# Mutations in a minibinder against a cupin superfamily protein

The target was a mannose-6-phosphate isomerase-like protein of the cupin superfamily, from Pseudomonadota. The sequence used may represent a single domain.

Target sequence: MSMRLPRAAIARVPDGTRIVSVERMSRAFIKYHLDDGRAVHRFKMEEPHATPHDHPWSFDTEILDGGYVEEVFHLDPSGGWHSELVHRLPGETYHLDATHIHRIVELPTGDCWTLVRAGPHTRETRFWRFGDVVQSRAWHDRRWKRLG

Starting binder, 77 residues: EKLPGELAEIEAEDGTSLSNRKDKVTLFINGKTYYFNKIVSFDPKTKLLTLEEKEDGEIEEYVFKVPFTPDFPYYSQ

The predicted pose of the binder on its target:
């Protein structure tokens, strides 16, 4: 029995590539891994609360369809923080460092497809909380730590 | 709040699949289904997956070569 591949996914892979595995991170987040080491990612409108997080690798991204709005978090030298909304639109390409802290706040069309090339695994993903106190935790640790 | 990777699954074109649920891991490989308690480790260079079975207080590790590289932990774009 082979993988079941939706036509929408097949239509979005780059010419000359083939999907070699499908990884479902959740109901709302599917990765279609390609034979050249890249992946097509799909985000769905149903995604539950997106917790601010960073990444275990840097990555290059192209928005294939739909796009997303992200809230990007910045730590201030004073120990505080601020954020900004960034709109990622179809056709846009960009690089994100592993330490980029963000959450997805909106899918303007209810769906988003991206093409991703990840760099080497260099760290563990952390989750973040930004309030009067900044906290973080490694993804596999349930204990929140205050920054500092 | 769910930990990333606790409810993930991956399937390759040859039908090999791995699902990681809260308290059980299911591996389908070479036409056979195996059940384990947890994923111990994965080496992306060798594609060797180490799994743990706990039986009658005994812990045993099993190693499989798989045709994929799962993303542990959960990743968002």
């Amino acid at each position: 029995m082979s993988m079941r591949l939706p036509r929408a996914a097949i239509a979005r892979v780059p010419d000359g590539t083939r999907i070699v595995s499908v990884e479902r991170m959740s109901r709302a987040f599917i990765k279609y891994h390609l034979d050249d080491g890249r992946a097509v990612h799909r985000f769905k409108m149903e995604e539950p609360h997106a917790t601010p997080h960073d990444h275990p690798w840097s990555f290059d991204t192209e928005i294939l369809d739909g796009g997303y709005v992200e809230e990007v978090f910045h730590l201030d030298p004073s120990g505080g923080w601020h954020s900004e909304l960034v709109h990622r639109l179809p056709g846009e390409t960009y690089h994100l460092d592993a330490t980029h802290i963000h959450r997805i706040v909106e899918l303007p069309t209810g769906d988003c497809w991206t093409l991703v090339r990840a760099g080497p695994h260099t760290r563990e993903t952390r989750f973040w909380r930004f309030g009067d106190v900044v906290q973080s935790r490694a993804w596999h640790d349930r204990r929140w730590k205050r920054l500092g | 709040e769910k930990l990333p990777g606790e409810l993930a699954e991956i399937e390759a074109e040859d039908g090999t699949s791995l699902s990681n649920r809260k308290d059980k891991v299911t591996l389908f490989i070479n036409g056979k289904t195996y059940y384990f308690n947890k994923i111990v480790s994965f080496d992306p260079k060798t594609k060797l997956l180490t799994l743990e079975e706990k039986e009658d207080g005994e812990i045993e590790e099993y190693v499989f070569k798989v045709p994929f590289t799962p993303d542990f932990p959960y990743y968002s774009q």

The site centred on the target strand from Val20 to Ser26 and nearby loops. The binder's first strand paired with this strand through backbone hydrogen bonds, while the binder's helix lay against target Met25, Lys31 and Pro56. All structures and binding effects were computed, and none was measured.

Each variant was made from, and compared with, the best design so far, termed the reference. Mutated residues always belong to the binder.

1. Aspartate 14 to phenylalanine pushed predicted binding sharply downward. Asp14, in a loop, had no stable contact with the target, yet the variant could not be placed reliably. The contacts did not explain this, although an aromatic ring may have suited the loop less well than a small polar group. The starting design remained the reference.

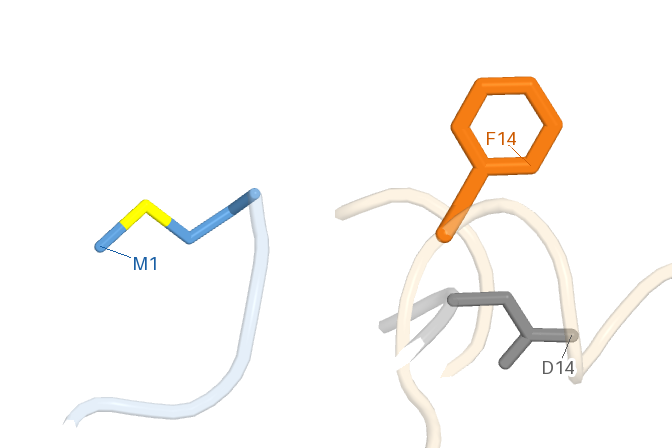
Aspartate 14 to phenylalanine near target Met1, overlaid on the earlier pose, with the old side chain gray, the new one orange and the target blue. These views use one predicted model apiece and draw its polar contacts as dashes; a bond that most other predictions lack is treated as absent in the text.

2. After lysine 2 to proline and leucine 7 to aspartate, the binder was predicted to bind more tightly. Loop residue Lys2 had no lasting contact, whereas Pro2 grazed target Arg137. In the first strand, Asp7 kept the leucine's marginal contacts with target Arg24 and Met25 and also brushed Ser26. Such faint contacts did not establish a cause. Both mutations were carried forward.

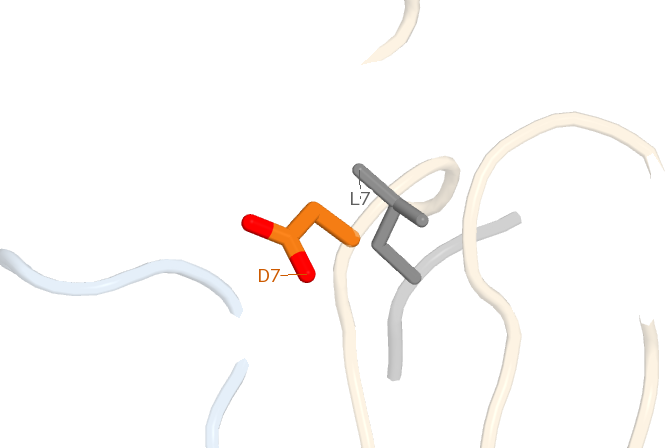
Leucine 7 to aspartate, with no target residue near enough to draw.

3. Serine 76 to phenylalanine was evaluated for its effect on binding, and the prediction was neutral. Neither side chain at this helix position engaged the target consistently, so the added hydrophobic surface apparently found no partner. The mutation was not kept.

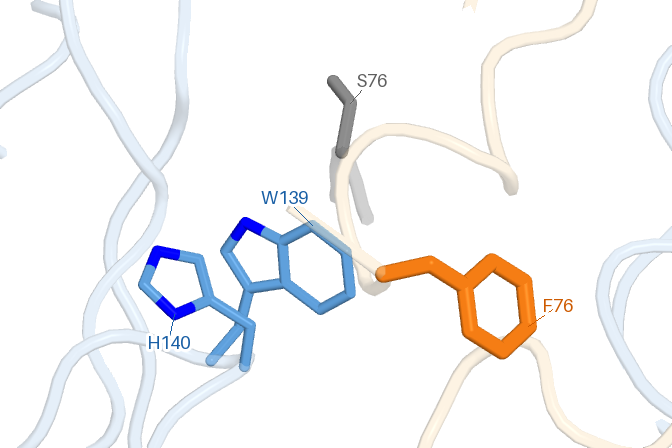
Serine 76 to phenylalanine with target Trp139 and His140, the old binder overlaid on the new pose.

4. In comparison to the reference, the binder carrying glutamate 6 to glutamine and isoleucine 10 to valine showed essentially no change in predicted affinity. Neutralising loop residue Glu6 removed a salt bridge to target Arg142. In the first strand, Ile10 had rested against target Ser21 and Glu23, while the smaller valine retained only the Glu23 contact. Both losses appeared tolerable, and the reference stood.

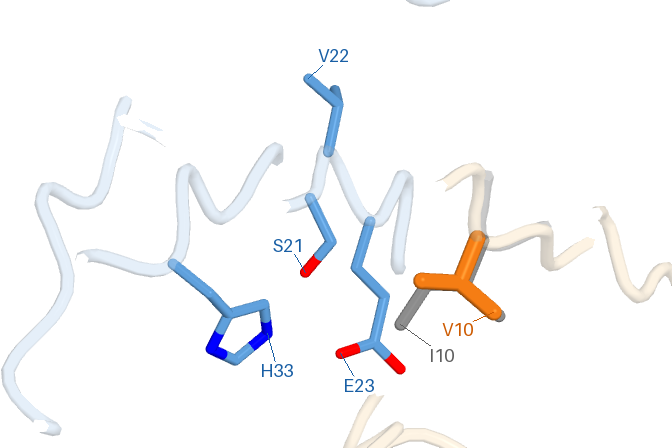
Isoleucine 10 to valine beside target Ser21, Val22, Glu23 and His33.

5. Introducing glutamate 6 to aspartate and isoleucine 10 to lysine gave much looser predicted binding. No dependable complex was obtained. Aspartate shortened the side chain that had reached target Arg142, and lysine put a flexible, charged group where isoleucine had met target Ser21 and Glu23. Their effects were not separated, and neither was kept.

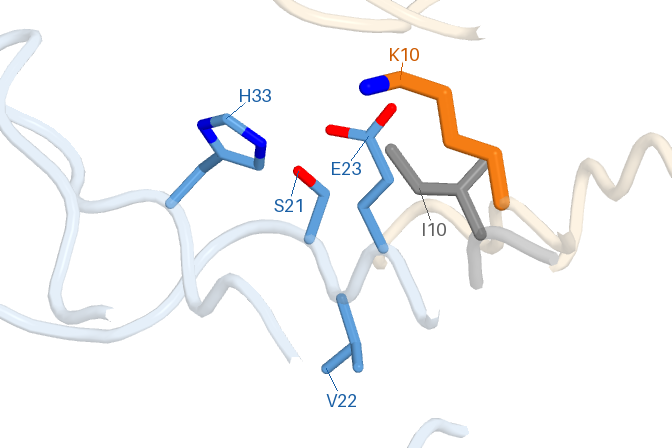
Isoleucine 10 to lysine beside target Ser21, Val22, Glu23 and His33.

6. Isoleucine 10 to leucine drove modelled binding far downward. The fit against target Ser21 and Glu23 gave way to an uncertain placement, although leucine matches isoleucine in size and is similarly hydrophobic. Isoleucine and valine branch at the beta carbon, which favors strand geometry, whereas leucine and lysine do not. A need for such branching would fit all three substitutions here. Ile10 was retained.

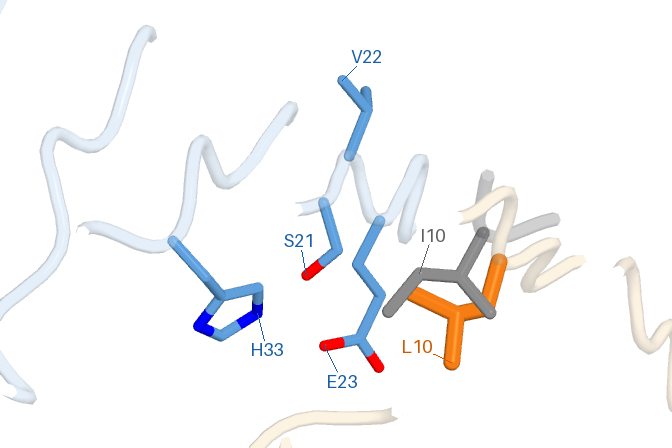
Isoleucine 10 to leucine beside target Ser21, Val22, Glu23 and His33.

7. After glutamate 1 to glutamine, the binder was expected to bind more tightly. The terminal glutamate had formed a hydrogen bond with target Thr51, while glutamine held no persistent contact. Nearby, binder Pro4 gained a backbone hydrogen bond to target Trp139, so removing the charge may have let the loop settle differently. This variant became the reference.

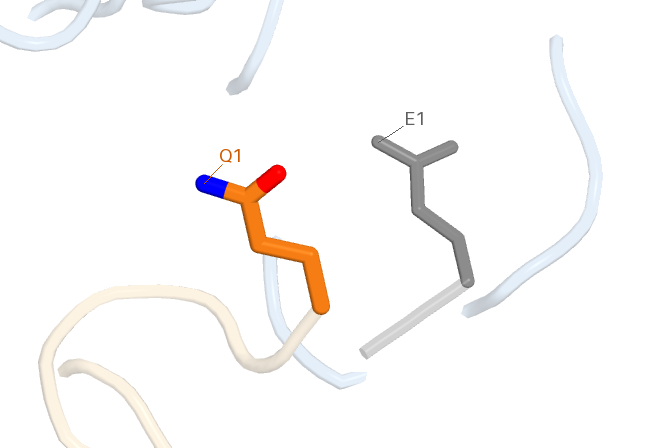
Glutamate 1 to glutamine, the old binder overlaid on the new pose, with no target residue in drawing range.

8. Alanine 8 to serine and asparagine 20 to arginine were evaluated together, and the predicted effect was neutral. Ala8 had only skimmed target Arg24 and Met25, whereas Ser8 lay against Met25 and hydrogen-bonded to its backbone. Position 20, in the second strand, remained unengaged. Binder Tyr75 and Gln77 gained contacts with target Pro56 and Trp139 respectively, but binder Pro4 lost its hydrogen bond, perhaps offsetting these gains. The reference was unchanged.

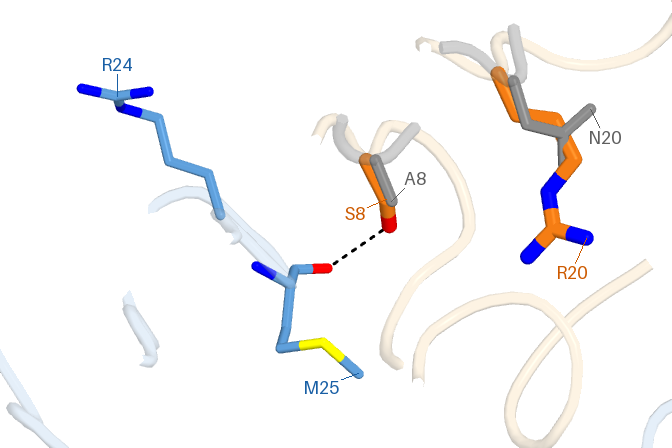
Alanine 8 to serine and asparagine 20 to arginine, with target Arg24 and Met25.

9. Relative to the reference, the binder carrying glycine 5 to glutamate and alanine 8 to valine showed a loss of predicted affinity. Val8 pressed more closely on target Met25 than alanine had, but the backbone hydrogen bond between binder position 5 and Met25 disappeared. Binder Pro4 also lost its bond to target Trp139 and binder Asp71 its contact with Met25, while binder Gln1 reached target His53. Glycine may permit a loop shape that larger residues resist, though this was not isolated. Both mutations were dropped.

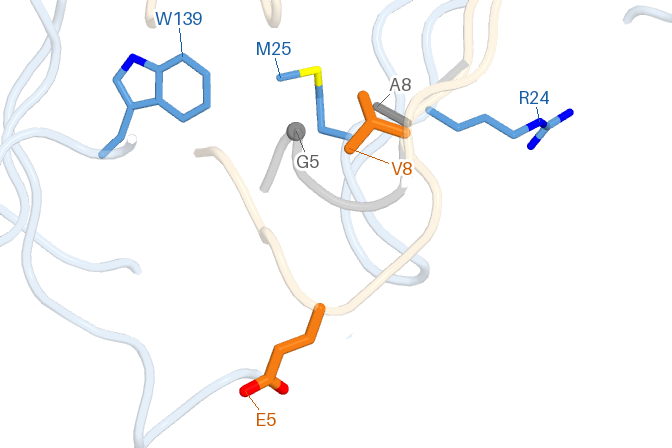
Alanine 8 to valine and glycine 5 to glutamate, with target Arg24, Met25 and Trp139.

10. When alanine 12 to serine and isoleucine 29 to tyrosine were introduced, computed binding held steady. In the first strand, Ser12 only brushed target Met3, Val20 and Ser21, as alanine had. Neither residue at position 29, in the third strand, engaged the target, and binder Asp71 lost its packing against target Met25. The pair was not adopted.

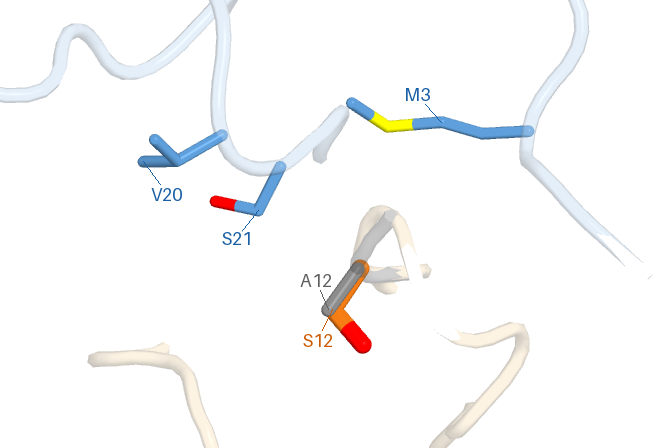
Alanine 12 to serine near target Met3, Val20 and Ser21.

11. Glutamate 11 to lysine with glutamate 13 to asparagine pushed predicted binding steeply downward. Strand residue Glu11 had contacted target Ser2 and Met3, hydrogen-bonded to the Met3 backbone and paired with Val22. Loop residue Glu13 had lain against target Met1, Met3 and Val20 and formed a salt bridge with Arg18. The variant had no reliable placement, plausibly because this patch prefers acidic partners, and was discarded.

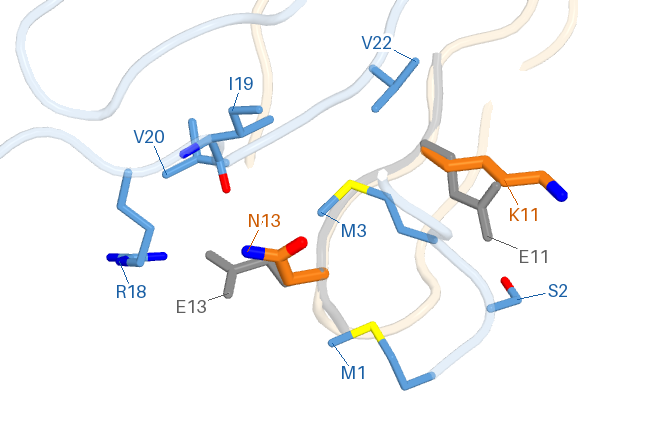
Glutamate 11 to lysine and glutamate 13 to asparagine, overlaid on the earlier pose near target Met3, Arg18, Val20 and Val22.

12. After leucine 48 to glutamate, the binder was predicted to bind as before. This fifth-strand position made no sustained target contact with either side chain, which probably explained why the new charge mattered little. Leu48 was retained.

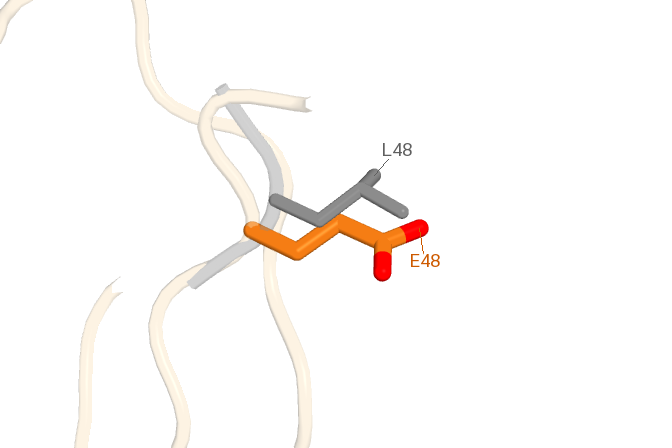
Leucine 48 to glutamate, with no target residue close enough to show.

13. Glutamate 13 to glutamine and phenylalanine 72 to arginine were assessed together, and the prediction was strongly unfavorable. Glutamine kept the shape of Glu13 but lacked the charge that paired with target Arg18. In the helix, Phe72 had covered target Glu23 and Met25 and made a backbone hydrogen bond to Glu23. Losing either the charge or the ring could have left the complex undefined, and neither mutation was kept.

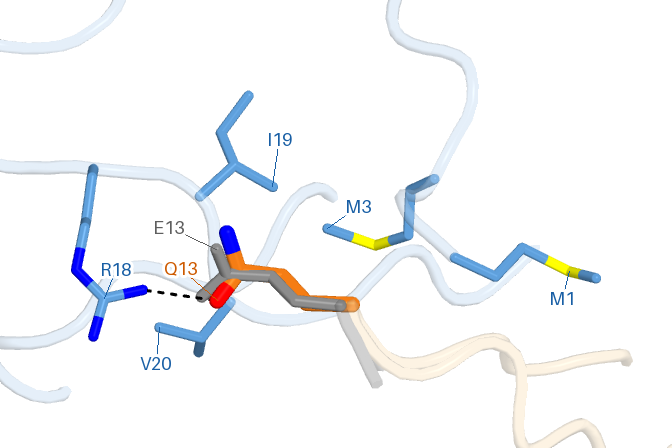
Glutamate 13 to glutamine among target Met1, Met3, Arg18, Ile19 and Val20.

14. Compared with the reference, the binder carrying glycine 5 to phenylalanine and glutamine 77 to lysine showed a large loss of computed affinity. Phe5 lacked glycine's backbone bond to target Met25 and merely grazed Glu23, while terminal position 77 was unengaged before and after. The binder shifted, and its Leu3, Pro4 and Asp71 lost interactions with target Phe127, Trp139 and Glu23 respectively. This echoed variant 9, again without isolating the glycine. The reference stood.

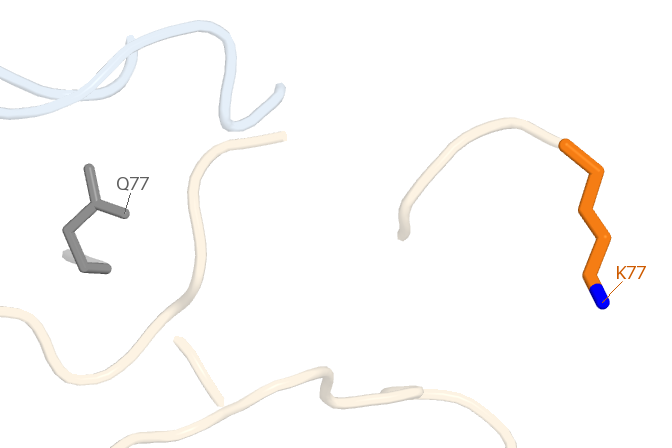
Glutamine 77 to lysine, the old binder overlaid on the new pose, with no target residue near enough to draw.

15. Introducing aspartate 14 to glutamate and tyrosine 74 to glutamine produced far looser modelled binding. Helix residue Tyr74 had nestled against target Pro56, Trp57 and His121, a ring-rich surface that glutamine would probably cover poorly. Asp14 had no stable contact, but its replacement alone had been damaging in variant 1, so either mutation could have been responsible. The variant lacked a credible placement and was dropped.

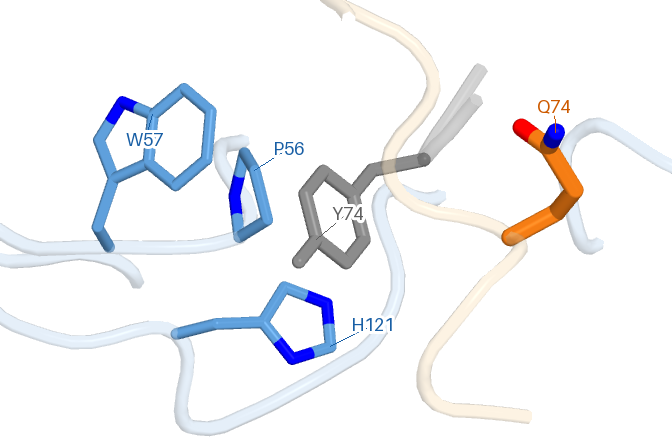
Tyrosine 74 to glutamine, overlaid on the earlier pose, with target Pro56, Trp57 and His121.

16. Glutamate 9 to arginine with phenylalanine 72 to asparagine sent predicted binding far downward. Strand residue Glu9 had held target Arg24 through backbone pairing, packing and a salt bridge, so arginine would be expected to set like charges together. Asparagine removed the ring that had covered target Glu23 and Met25. No trustworthy complex emerged, the two effects were not separated, and the reference remained.

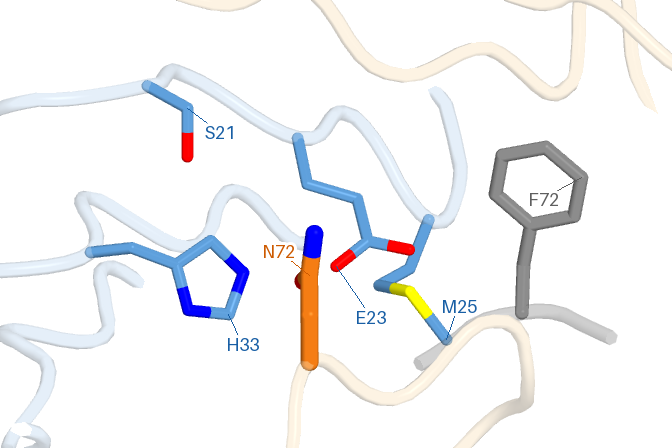
Phenylalanine 72 to asparagine, overlaid on the earlier pose, with target Ser21, Glu23, Met25 and His33.

17. After isoleucine 10 to valine and glutamate 13 to alanine, the binder was expected to bind more loosely. Val10 again kept contact with target Glu23 but not Ser21. Ala13 lost the salt bridge to target Arg18 and only skimmed Met1, Ser2, Met3 and Val20. Tolerance of valine in variant 4 hinted at a cost from alanine, although neither was tested alone. Both were discarded.

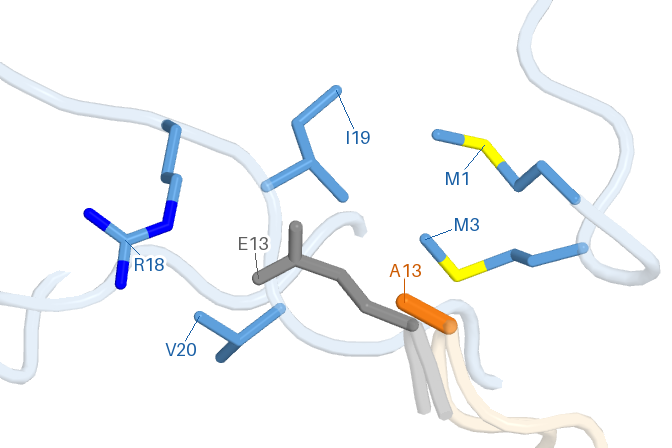
Glutamate 13 to alanine among target Met1, Met3, Arg18, Ile19 and Val20.

18. Glutamate 11 to tryptophan and alanine 12 to valine were evaluated, and the computed effect was strongly unfavorable. Tryptophan replaced the glutamate that had fitted against target Ser2 and Met3, and valine added bulk where alanine had lightly touched target Met3, Val20 and Ser21. Crowding of the paired strands was possible, but the placement was too uncertain to confirm it. The reference was retained.

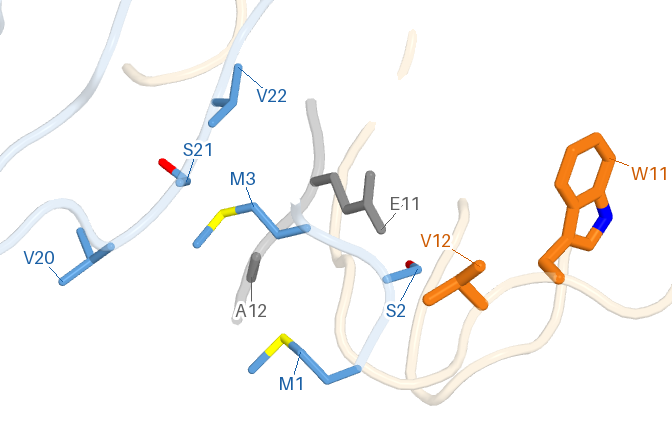
Glutamate 11 to tryptophan and alanine 12 to valine, overlaid on the earlier pose near target Met3, Val20, Ser21 and Val22.

19. In comparison to the reference, the binder carrying alanine 12 to serine and asparagine 20 to arginine showed a gain in predicted affinity. Ser12 kept alanine's light contacts with target Met3, Val20 and Ser21, and position 20 still had no regular partner. Binder Tyr75 gained packing against target Pro56, while binder Pro4 lost its hydrogen bond to target Trp139. Each mutation had previously appeared in a neutral pair, and the contacts did not clearly explain the gain. Both were carried forward.

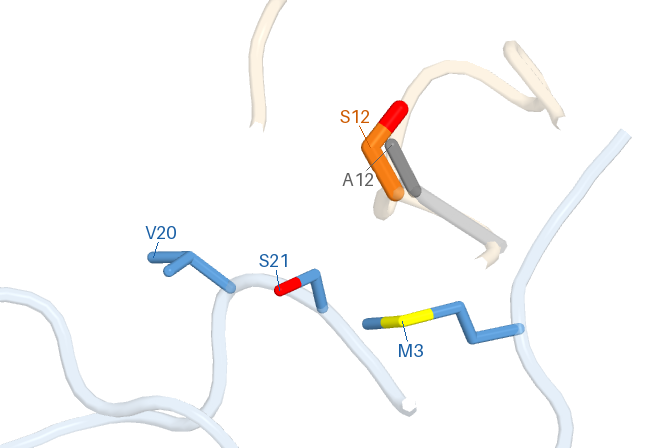
Alanine 12 to serine with target Met3, Val20 and Ser21.

Variant 19 was the best design overall and was predicted to bind far better than the start. It carried glutamate 1 to glutamine, lysine 2 to proline, leucine 7 to aspartate, alanine 12 to serine and asparagine 20 to arginine, and its interface was modelled with confidence.

Final binder: QPLPGEDAEIESEDGTSLSRRKDKVTLFINGKTYYFNKIVSFDPKTKLLTLEEKEDGEIEEYVFKVPFTPDFPYYSQ

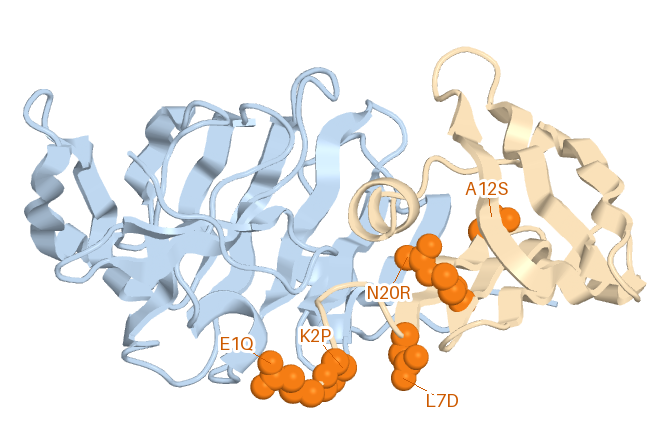
The final complex, with the target pale blue, the binder pale orange and side chains that differ from the start as orange spheres.

The predictions favored a binder that paired its backbone with target Val20, Val22, Arg24 and Met25. Along this stretch they favored binder Glu9 and Glu13 opposite target Arg24 and Arg18, binder Glu11 against target Met3, a beta-branched hydrophobic residue at position 10 and glycine at position 5. In the binder's helix, Asp71 formed a salt bridge with target Lys31, and the aromatic Phe72, Tyr74 and Tyr75 covered target Met25, Pro56, Trp57, His121 and Trp139. Binder Leu3 and Pro4 also lay against that tryptophan. Apart from position 10, these preferences rested on paired mutations or modelled contacts alone.

The predictions argued against leucine at binder position 10 and phenylalanine at 14, and against variants that replaced Gly5, the glutamates at 9, 11 and 13, or the rings at 72 and 74. Predicted gains came from positions at or beyond the edge of the interface, with the central contact residues left intact.